Q: How does a small helical binder grip a site made mostly of loops, where methionine, leucine and proline offer greasy surface and the polar groups among them need either water or a partner? The target is a sulfocyanin-like C-terminal domain-containing protein from Deinococcales, possibly just one domain of it, and the binder is a 63-residue minibinder.

Target sequence: MKKILFVAGLLMLGQASAATYVSNDAATKTATITVNAGEGSDNGGLNFNGADHGKKGFTIPAGWTVKMVFKNVGMMPHSAVVTKGATLPSSITEKDAAFAKAYTSKLAGGIAGGSKAETVVFKVGKAGTYNLVCGVPGHGLGGQYVGFMVSGTAKTASFK

Starting binder: MTDAERWRRLLRAAVRRGDPDRAAEYASALRAIQRFPGSPEARRFVRVFERDAEEFEREERRR

Structure prediction before any mutation:
């Protein structure tokens, strides 16, 4: 079976998902990432871009700038923060952000579904493993997080 | 007992027990039911917490 058949149906969305959620500008070392909270029904809407429990994640080259375009497309309030380390904090505040400004407004209260998209700009720093997590109480515990890897070797950002 | 009454009782029990993680989960479930009654989407959201809620109810009966 050809891998090209699965670019249409491959990896079930791997190639299409990368193109859909990430735009690279290598000249400016900038990744524009799309973060849709509550996209579809997976995990009861406790997801980002349809992924939950770290099943997918962003990879960002170390030292790049990230333009995160956050939109709550679900029913419940949601937010996002990039947190340090592989384990999730029980209680999430702006102090838990791995990089300066790496969070949306209304972190604990959440941005209402259908609100205007919010663009957050931050520079990633040290290579390592992080998570992008919803800061609304109970949502991270319910599995609303994806991986956020800062890579010393990647040449472009992706979502896989 | 209604779904909202059940989740409200679960929330109160989690608070009395001093279990903030469960309290956060059950408050989220209660809020979904109250804001979007009868919604299939809200039911799918609430279902995420159902297994833990059933475990907690068993624990509370044993106390």
């Amino acid at each position: 079976m050809k891998k090209i058949l699965f670019v249409a149906g491959l990896l079930m969305l791997g190639q299409a998902s990368a193109a859909t959620y990430v735009s690279n500008d290598a000249a400016t070392k900038t990744a524009t990432i799309t973060v849709n909270a509550g996209e579809g029904s997976d995990n009861g809407g406790l997801n980002f871009n349809g992924a939950d429990h770290g099943k997918k994640g962003f990879t960002i080259p170390a030292g790049w700038t990230v333009k995160m375009v956050f939109k709550n497309v679900g029913m419940m309030p949601h937010s996002a923060v990039v947190t340090k380390g592989a384990t999730l904090p029980s209680s999430i505040t702006e102090k838990d952000a791995a990089f300066a400004k790496a969070y949306t407004s209304k972190l604990a209260g959440g941005i209402a579904g259908g609100s205007k998209a919010e663009t957050v700009v931050f520079k990633v720093g040290k290579a390592g493993t992080y998570n992008l997590v919803c800061g609304v109480p109970g949502h991270g515990l319910g599995g609303q997080y994806v991986g956020f890897m800062v890579s010393g070797t990647a040449k472009t950002a992706s979502f896989k | 007992m209604t779904d909202a009454e059940r989740w409200r009782r679960l929330l109160r029990a989690a608070v009395r027990r001093g279990d903030p993680d469960r309290a956060a989960e059950y408050a989220s479930a209660l809020r979904a039911i109250q804001r979007f009654p009868g919604s299939p989407e809200a039911r799918r959201f609430v279902r995420v917490f159902e297994r833990d809620a059933e475990e907690f109810e068993r624990e509370e009966r044993r106390r």

A: It has to cover the nonpolar surface without crowding it or stranding a charge. Every structure here, and every gain, loss or lack of effect, is a computed estimate and not a measurement. Each round is compared with the incumbent, the best design so far.

Q: What happens when the binder's Arg31 goes to Glu?

A: The substitution is predicted to impair binding severely. In the starting design, Arg31 on helix 2 only grazes the target's Pro77 and Gly109; with Glu, the binder cannot be placed reliably. Reversing the charge alters the local electrostatics, but such faint contacts do not explain so large a loss.

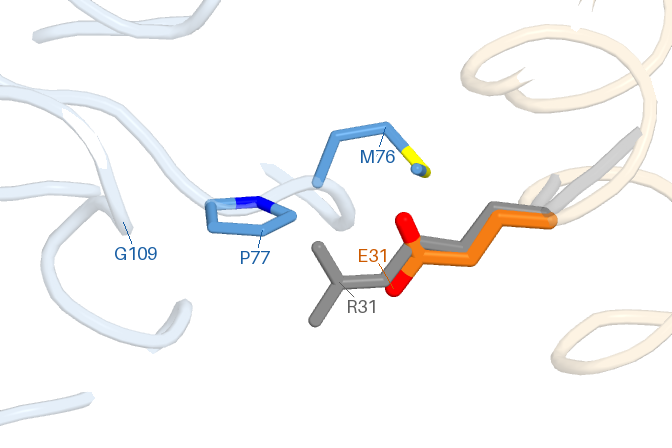
Arg31 to Glu, laid onto the incumbent's pose near target Met76, Pro77 and Gly109, with the old side chain gray, the new one orange and target residues blue. Throughout, dashed lines are the polar contacts of just the one model drawn; the text follows the consensus of the predictions, so the two can differ.

Q: What about Phe36 to Tyr?

A: The modelled interface is about as good as before. This binder loop residue lies against the target's Met75 and Met76 with either ring, and the Tyr hydroxyl adds a hydrogen bond to the backbone of Met75. That bond may only repay the cost of taking the hydroxyl out of water. The starting design remains the incumbent.

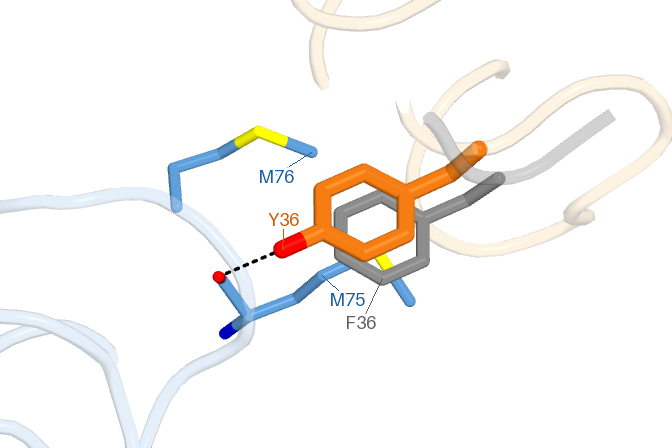
Phe36 to Tyr beside target Met75 and Met76.

Q: And Ser28 to Ile together with Glu41 to His?

A: The pair is expected to hurt badly. The binder's Ser28, on helix 2, lightly brushes target Pro137 and His139, while its Glu41, on helix 3, rests against Met75. The variant has no dependable docked position. Branched Ile may crowd the site, or His may fit poorly beside the methionine; the effects cannot be separated.

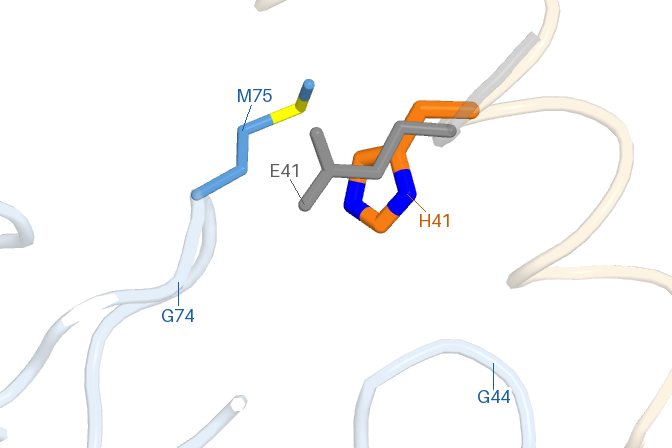
Glu41 to His, laid onto the incumbent's pose near target Gly44, Gly74 and Met75.

Q: How does Ala24 to Glu fare?

A: By the model, this variant is much less likely to bind. Ala24 on helix 2 sets its methyl group against the target's Pro137, and with Glu the placement becomes uncertain. A long, charged side chain probably suits neither the space nor the nonpolar proline ring.

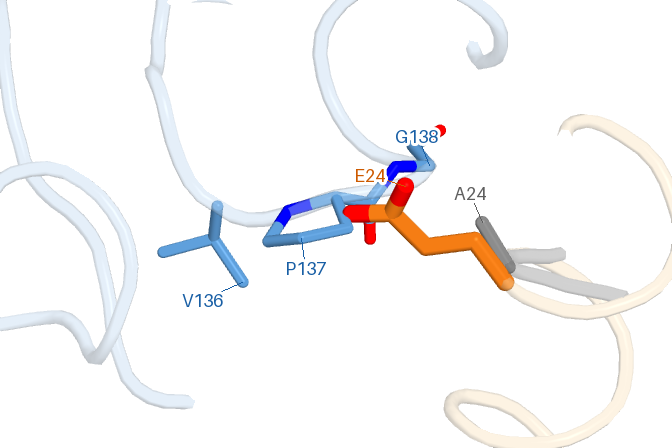
Ala24 to Glu, laid onto the incumbent's pose near target Val136, Pro137 and Gly138.

Q: What comes of Ser28 to His with Arg44 to Thr?

A: The modelled interface deteriorates sharply. Ser28 starts at the edge of target Pro137 and His139, and Arg44 on helix 3 just reaches target Ser41 and Gly44; afterwards no convincing arrangement emerges. Both variants that enlarge residue 28 fare badly, suggesting limited room, but each carries a second substitution that could be responsible.

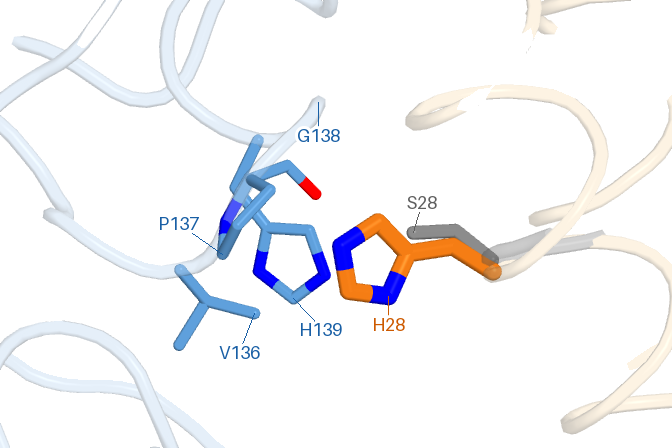
Ser28 to His, laid onto the incumbent's pose near target Pro137, Gly138 and His139.

Q: What about Asp21 to Ala with Ser39 to Glu?

A: Predicted binding is essentially unchanged. On helix 2, Asp21 leans on the target's Leu141, whereas Ala only skims Leu141 and Ser90. In the binder's loop, Glu39 makes fuller contact with target Met75 than Ser does. A loss and a gain may cancel, or both may be unimportant. Neither substitution is kept.

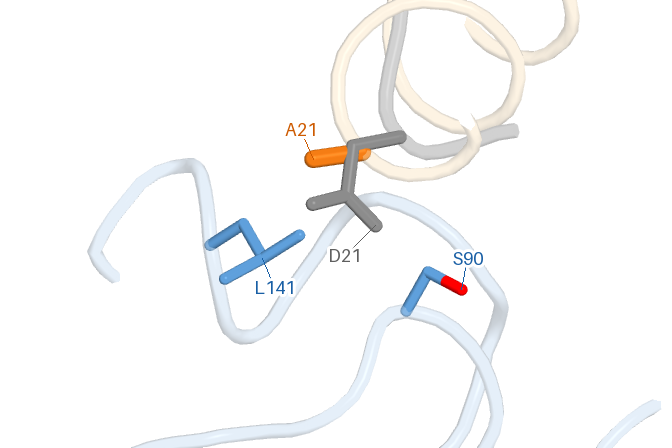
Asp21 to Ala near target Ser90 and Leu141.

Q: What does Asp52 to Asn do?

A: It is predicted to improve binding, and the variant becomes the incumbent. Neither residue at this helix 3 position touches the target consistently, so contacts do not explain the gain. Removing a negative charge while keeping a similar shape might act indirectly.

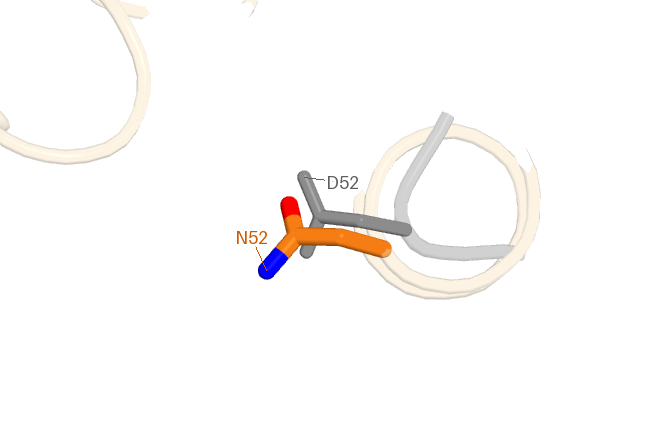
Asp52 to Asn, with no target residue close enough to be drawn.

Q: And Val15 to Glu combined with Phe36 to Tyr?

A: Together they are expected to help, and both join Asn52 in the new incumbent. Position 15, on helix 1, has no lasting target contact before or after. Tyr36 covers target Met75 and Met76 as Phe does. Tyr alone is neutral in the starting design, but Glu15 is never tested alone, so neither can take the credit.

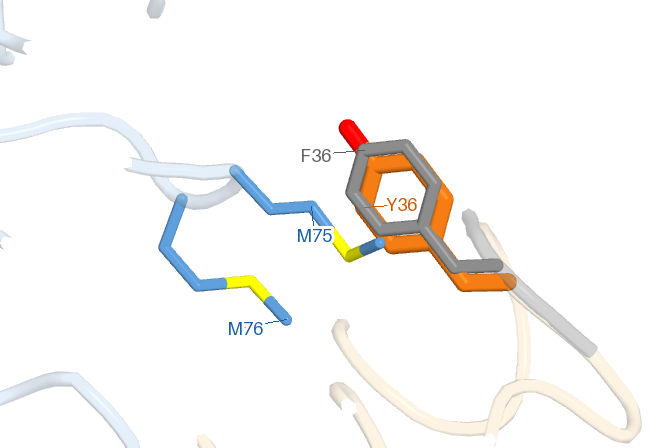
Phe36 to Tyr next to target Met75 and Met76.

Q: How about Arg44 to Gln?

A: This is expected to hurt, so Arg stays. In the incumbent, the binder's Arg44 lies along target Ser41, while Gln makes only glancing contact with Ser41 and Gly44. The longer side chain probably reaches this loop better, though its positive charge could also matter.

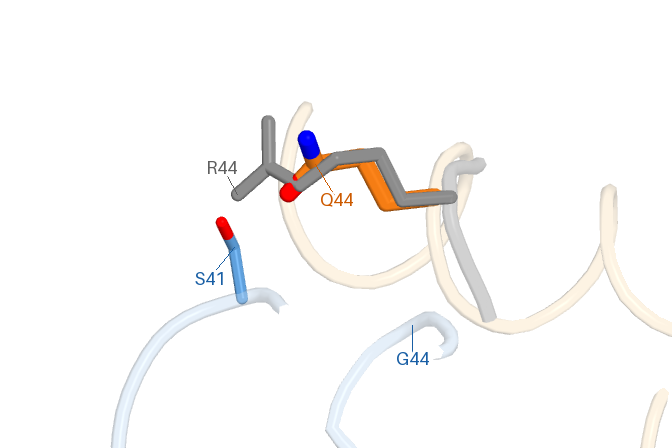
Arg44 to Gln near target Ser41 and Gly44.

Q: What follows from Ala24 to Glu with Tyr36 to Phe?

A: The model makes this variant far less likely to bind. The incumbent has Ala24 against target Pro137 and Tyr36 against Met75 and Met76, but the variant finds no trustworthy position. Glu24 is the likelier cause, since it is damaging alone in the starting design, where Phe and Tyr at 36 perform alike.

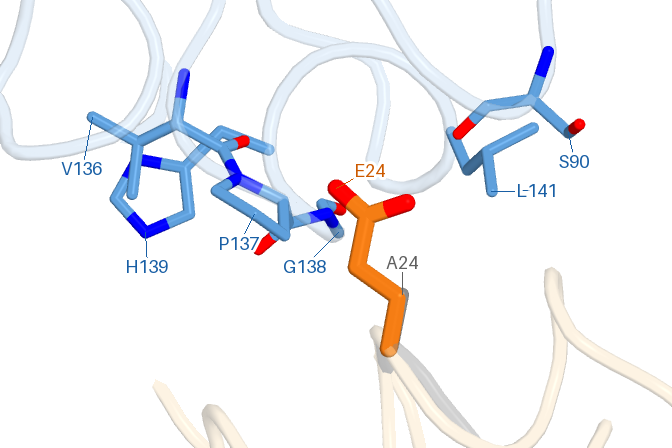
Ala24 to Glu, laid onto the incumbent's pose near target Ser90, Pro137, His139 and Leu141.

Q: What happens with Phe45 to Leu?

A: The modelled interface deteriorates greatly. From helix 3, Phe45 spans the target's Leu46, Met76 and His139. Leu keeps Leu46 and Met76 but loses His139, and the binder's Val48 also loses its contact with Leu46. Being hydrophobic is apparently not enough: the broad ring seems to bridge separate target segments and support the neighboring packing.

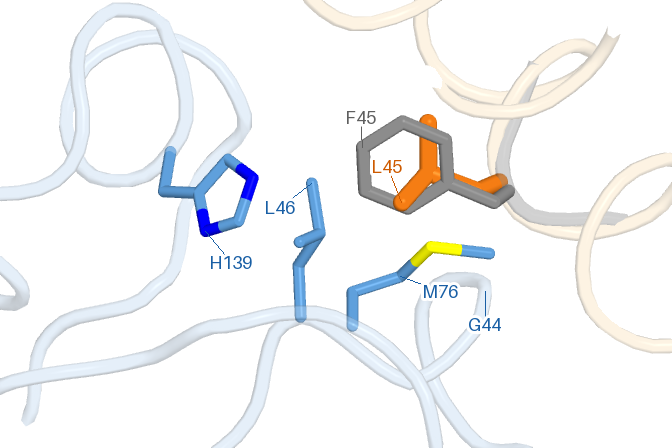
Phe45 to Leu among target Gly44, Leu46, Met76 and His139.

Q: And Val48 to Leu?

A: It is predicted to impair binding heavily. Val48, about a turn further along helix 3, nestles against target Asn43, Leu46 and Gly142; with Leu, the docking is unreliable. Glycine lets a partner come close to the backbone, so a longer side chain may push the helix away.

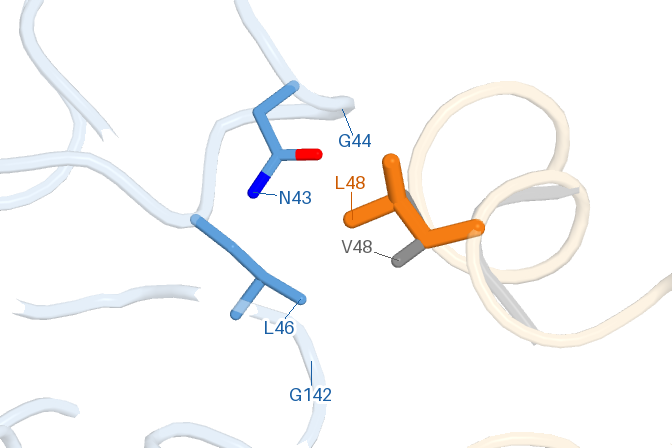
Val48 to Leu, laid onto the incumbent's pose near target Asn43, Gly44, Leu46 and Gly142.

Q: What does Arg31 to Glu do in the present incumbent?

A: The modelled interface improves, and Glu31 is carried forward. Here Arg31 has no persistent target contact, whereas Glu lies against target Met76, and the binder's Arg35 gains contact with Met76 and Pro77. Glu31 might steady Arg35, a helical turn away, by charge attraction. Yet the same substitution is very damaging in the starting design, which lacks Glu15, Tyr36 and Asn52. Its effect appears to depend on that background, for reasons the contacts leave open.

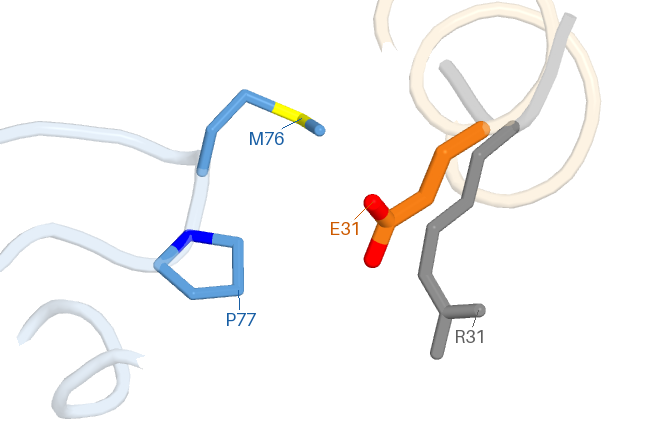
Arg31 to Glu beside target Met76 and Pro77.

Q: How does Glu54 to Arg fare?

A: It is expected to make little difference, and the incumbent stands. This helix 3 position stays clear of the target with either side chain, which is probably why it tolerates a charge reversal.

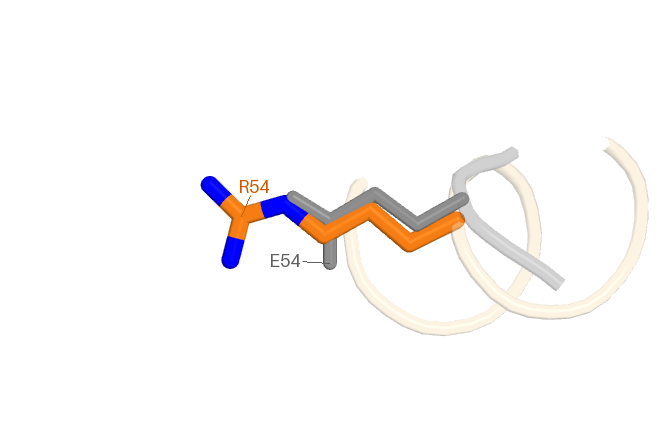
Glu54 to Arg, with no target residue near enough to be drawn.

Q: What about Asp3 to Glu?

A: By the model, the variant is about equally likely to bind, and it is not adopted. The substitution keeps the charge and adds a methylene on helix 1, where neither residue engages the target.

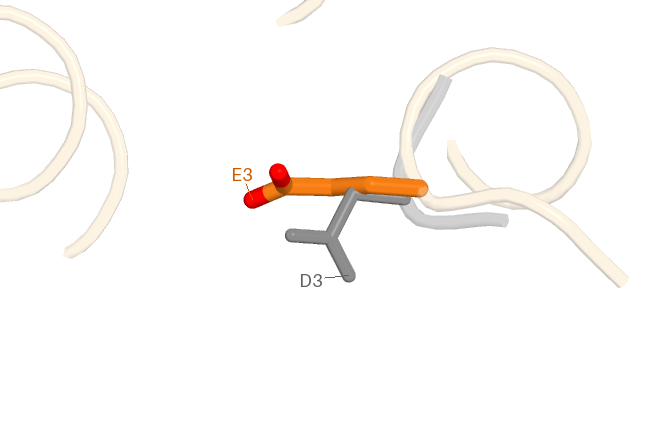
Asp3 to Glu, with no target residue within drawing range.

Q: And Ala32 to Leu?

A: That is expected to hurt a great deal. Ala32 on helix 2 sits against the target's Met76, and the Leu variant cannot be positioned with confidence. Leucine suits methionine chemically, so lack of room is the more plausible explanation.

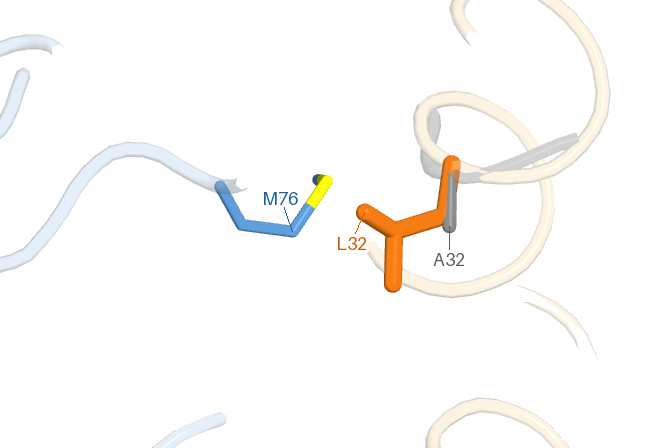
Ala32 to Leu, laid onto the incumbent's pose beside target Met76.

Q: What comes of Glu31 to Ser with Ala32 to Tyr?

A: The combination is predicted to impair binding drastically. Both original binder residues touch target Met76, and without them no reliable complex is predicted. Ser shortens one side chain while Tyr greatly enlarges the other. Crowding would agree with the Leu32 result, but losing Glu31 may also contribute.

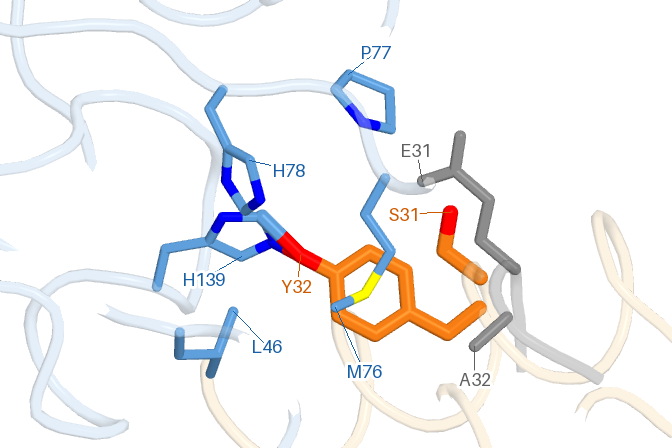
Ala32 to Tyr and Glu31 to Ser near target Leu46, Met76, Pro77 and His139.

Q: What happens with Ala32 to Val?

A: The modelled interface deteriorates steeply. Val still touches target Met76, as Ala does, so the contacts alone do not explain it. Along with the Leu and Tyr variants, it suggests that this spot has little room beyond a methyl group. Valine's branching is also less comfortable in a helix.

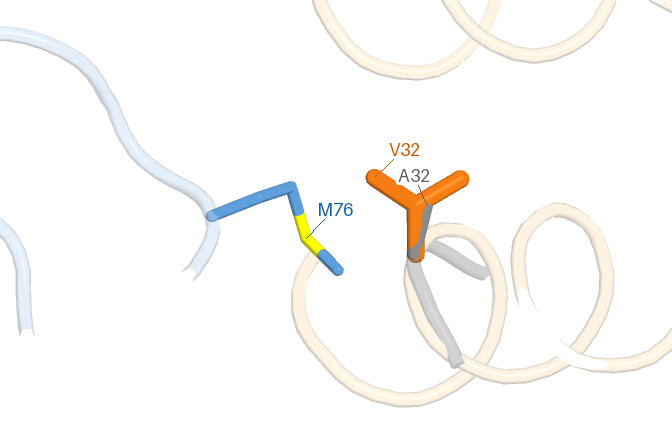
Ala32 to Val beside target Met76.

Q: Which design is best overall?

A: The incumbent carrying Val15 to Glu, Arg31 to Glu, Phe36 to Tyr and Asp52 to Asn. By the model, it is far more likely to bind than the starting design, and its interface is predicted with confidence.

Final binder: MTDAERWRRLLRAAERRGDPDRAAEYASALEAIQRYPGSPEARRFVRVFERNAEEFEREERRR

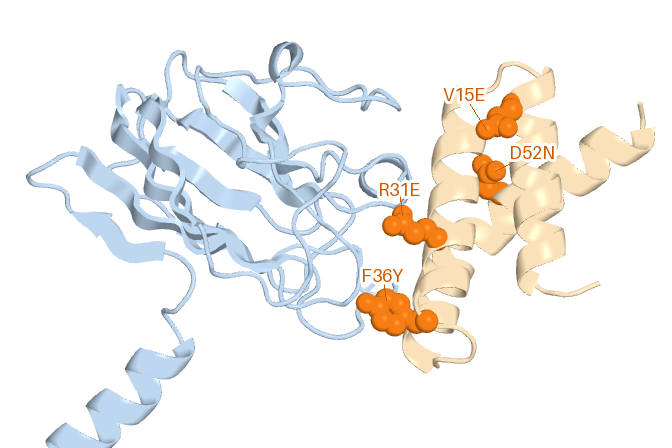
The whole final complex, with the target pale blue, the binder pale orange and the side chains that differ from the start as orange spheres.

Q: What does this target want from a binder?

A: The predictions favor a close fit from helices 2 and 3 and the loop between them. On the binder, that means small Ala24 against target Pro137, small Ala32 against Met76, aromatic Phe45 across Leu46, Met76 and His139, and compact Val48 by Asn43, Leu46 and Gly142. Phe49 also covers Leu46 and Gly142, though no round tests it.

Around that core, the predictions favor an aromatic ring at binder position 36 over target Met75 and Met76, where Tyr can hydrogen bond to the Met75 backbone. They also favor long Arg44 by target Ser41 and, in this background, Glu31 with Arg35 beside Met76. The final model has binder Ser28 hydrogen bonded to target His139 and Asp21 to Ser90, with Asp21 and Glu25 against Leu141 and Glu41 against Met75, although their individual contributions are not established. Away from the target, Asn is preferred to Asp at 52.

The predictions argue against enlarging binder residues 32 or 48, putting Glu at 24, trading the ring at 45 for Leu, or shortening Arg44 to Gln. Bulk at 28 is suspect too, on less direct evidence.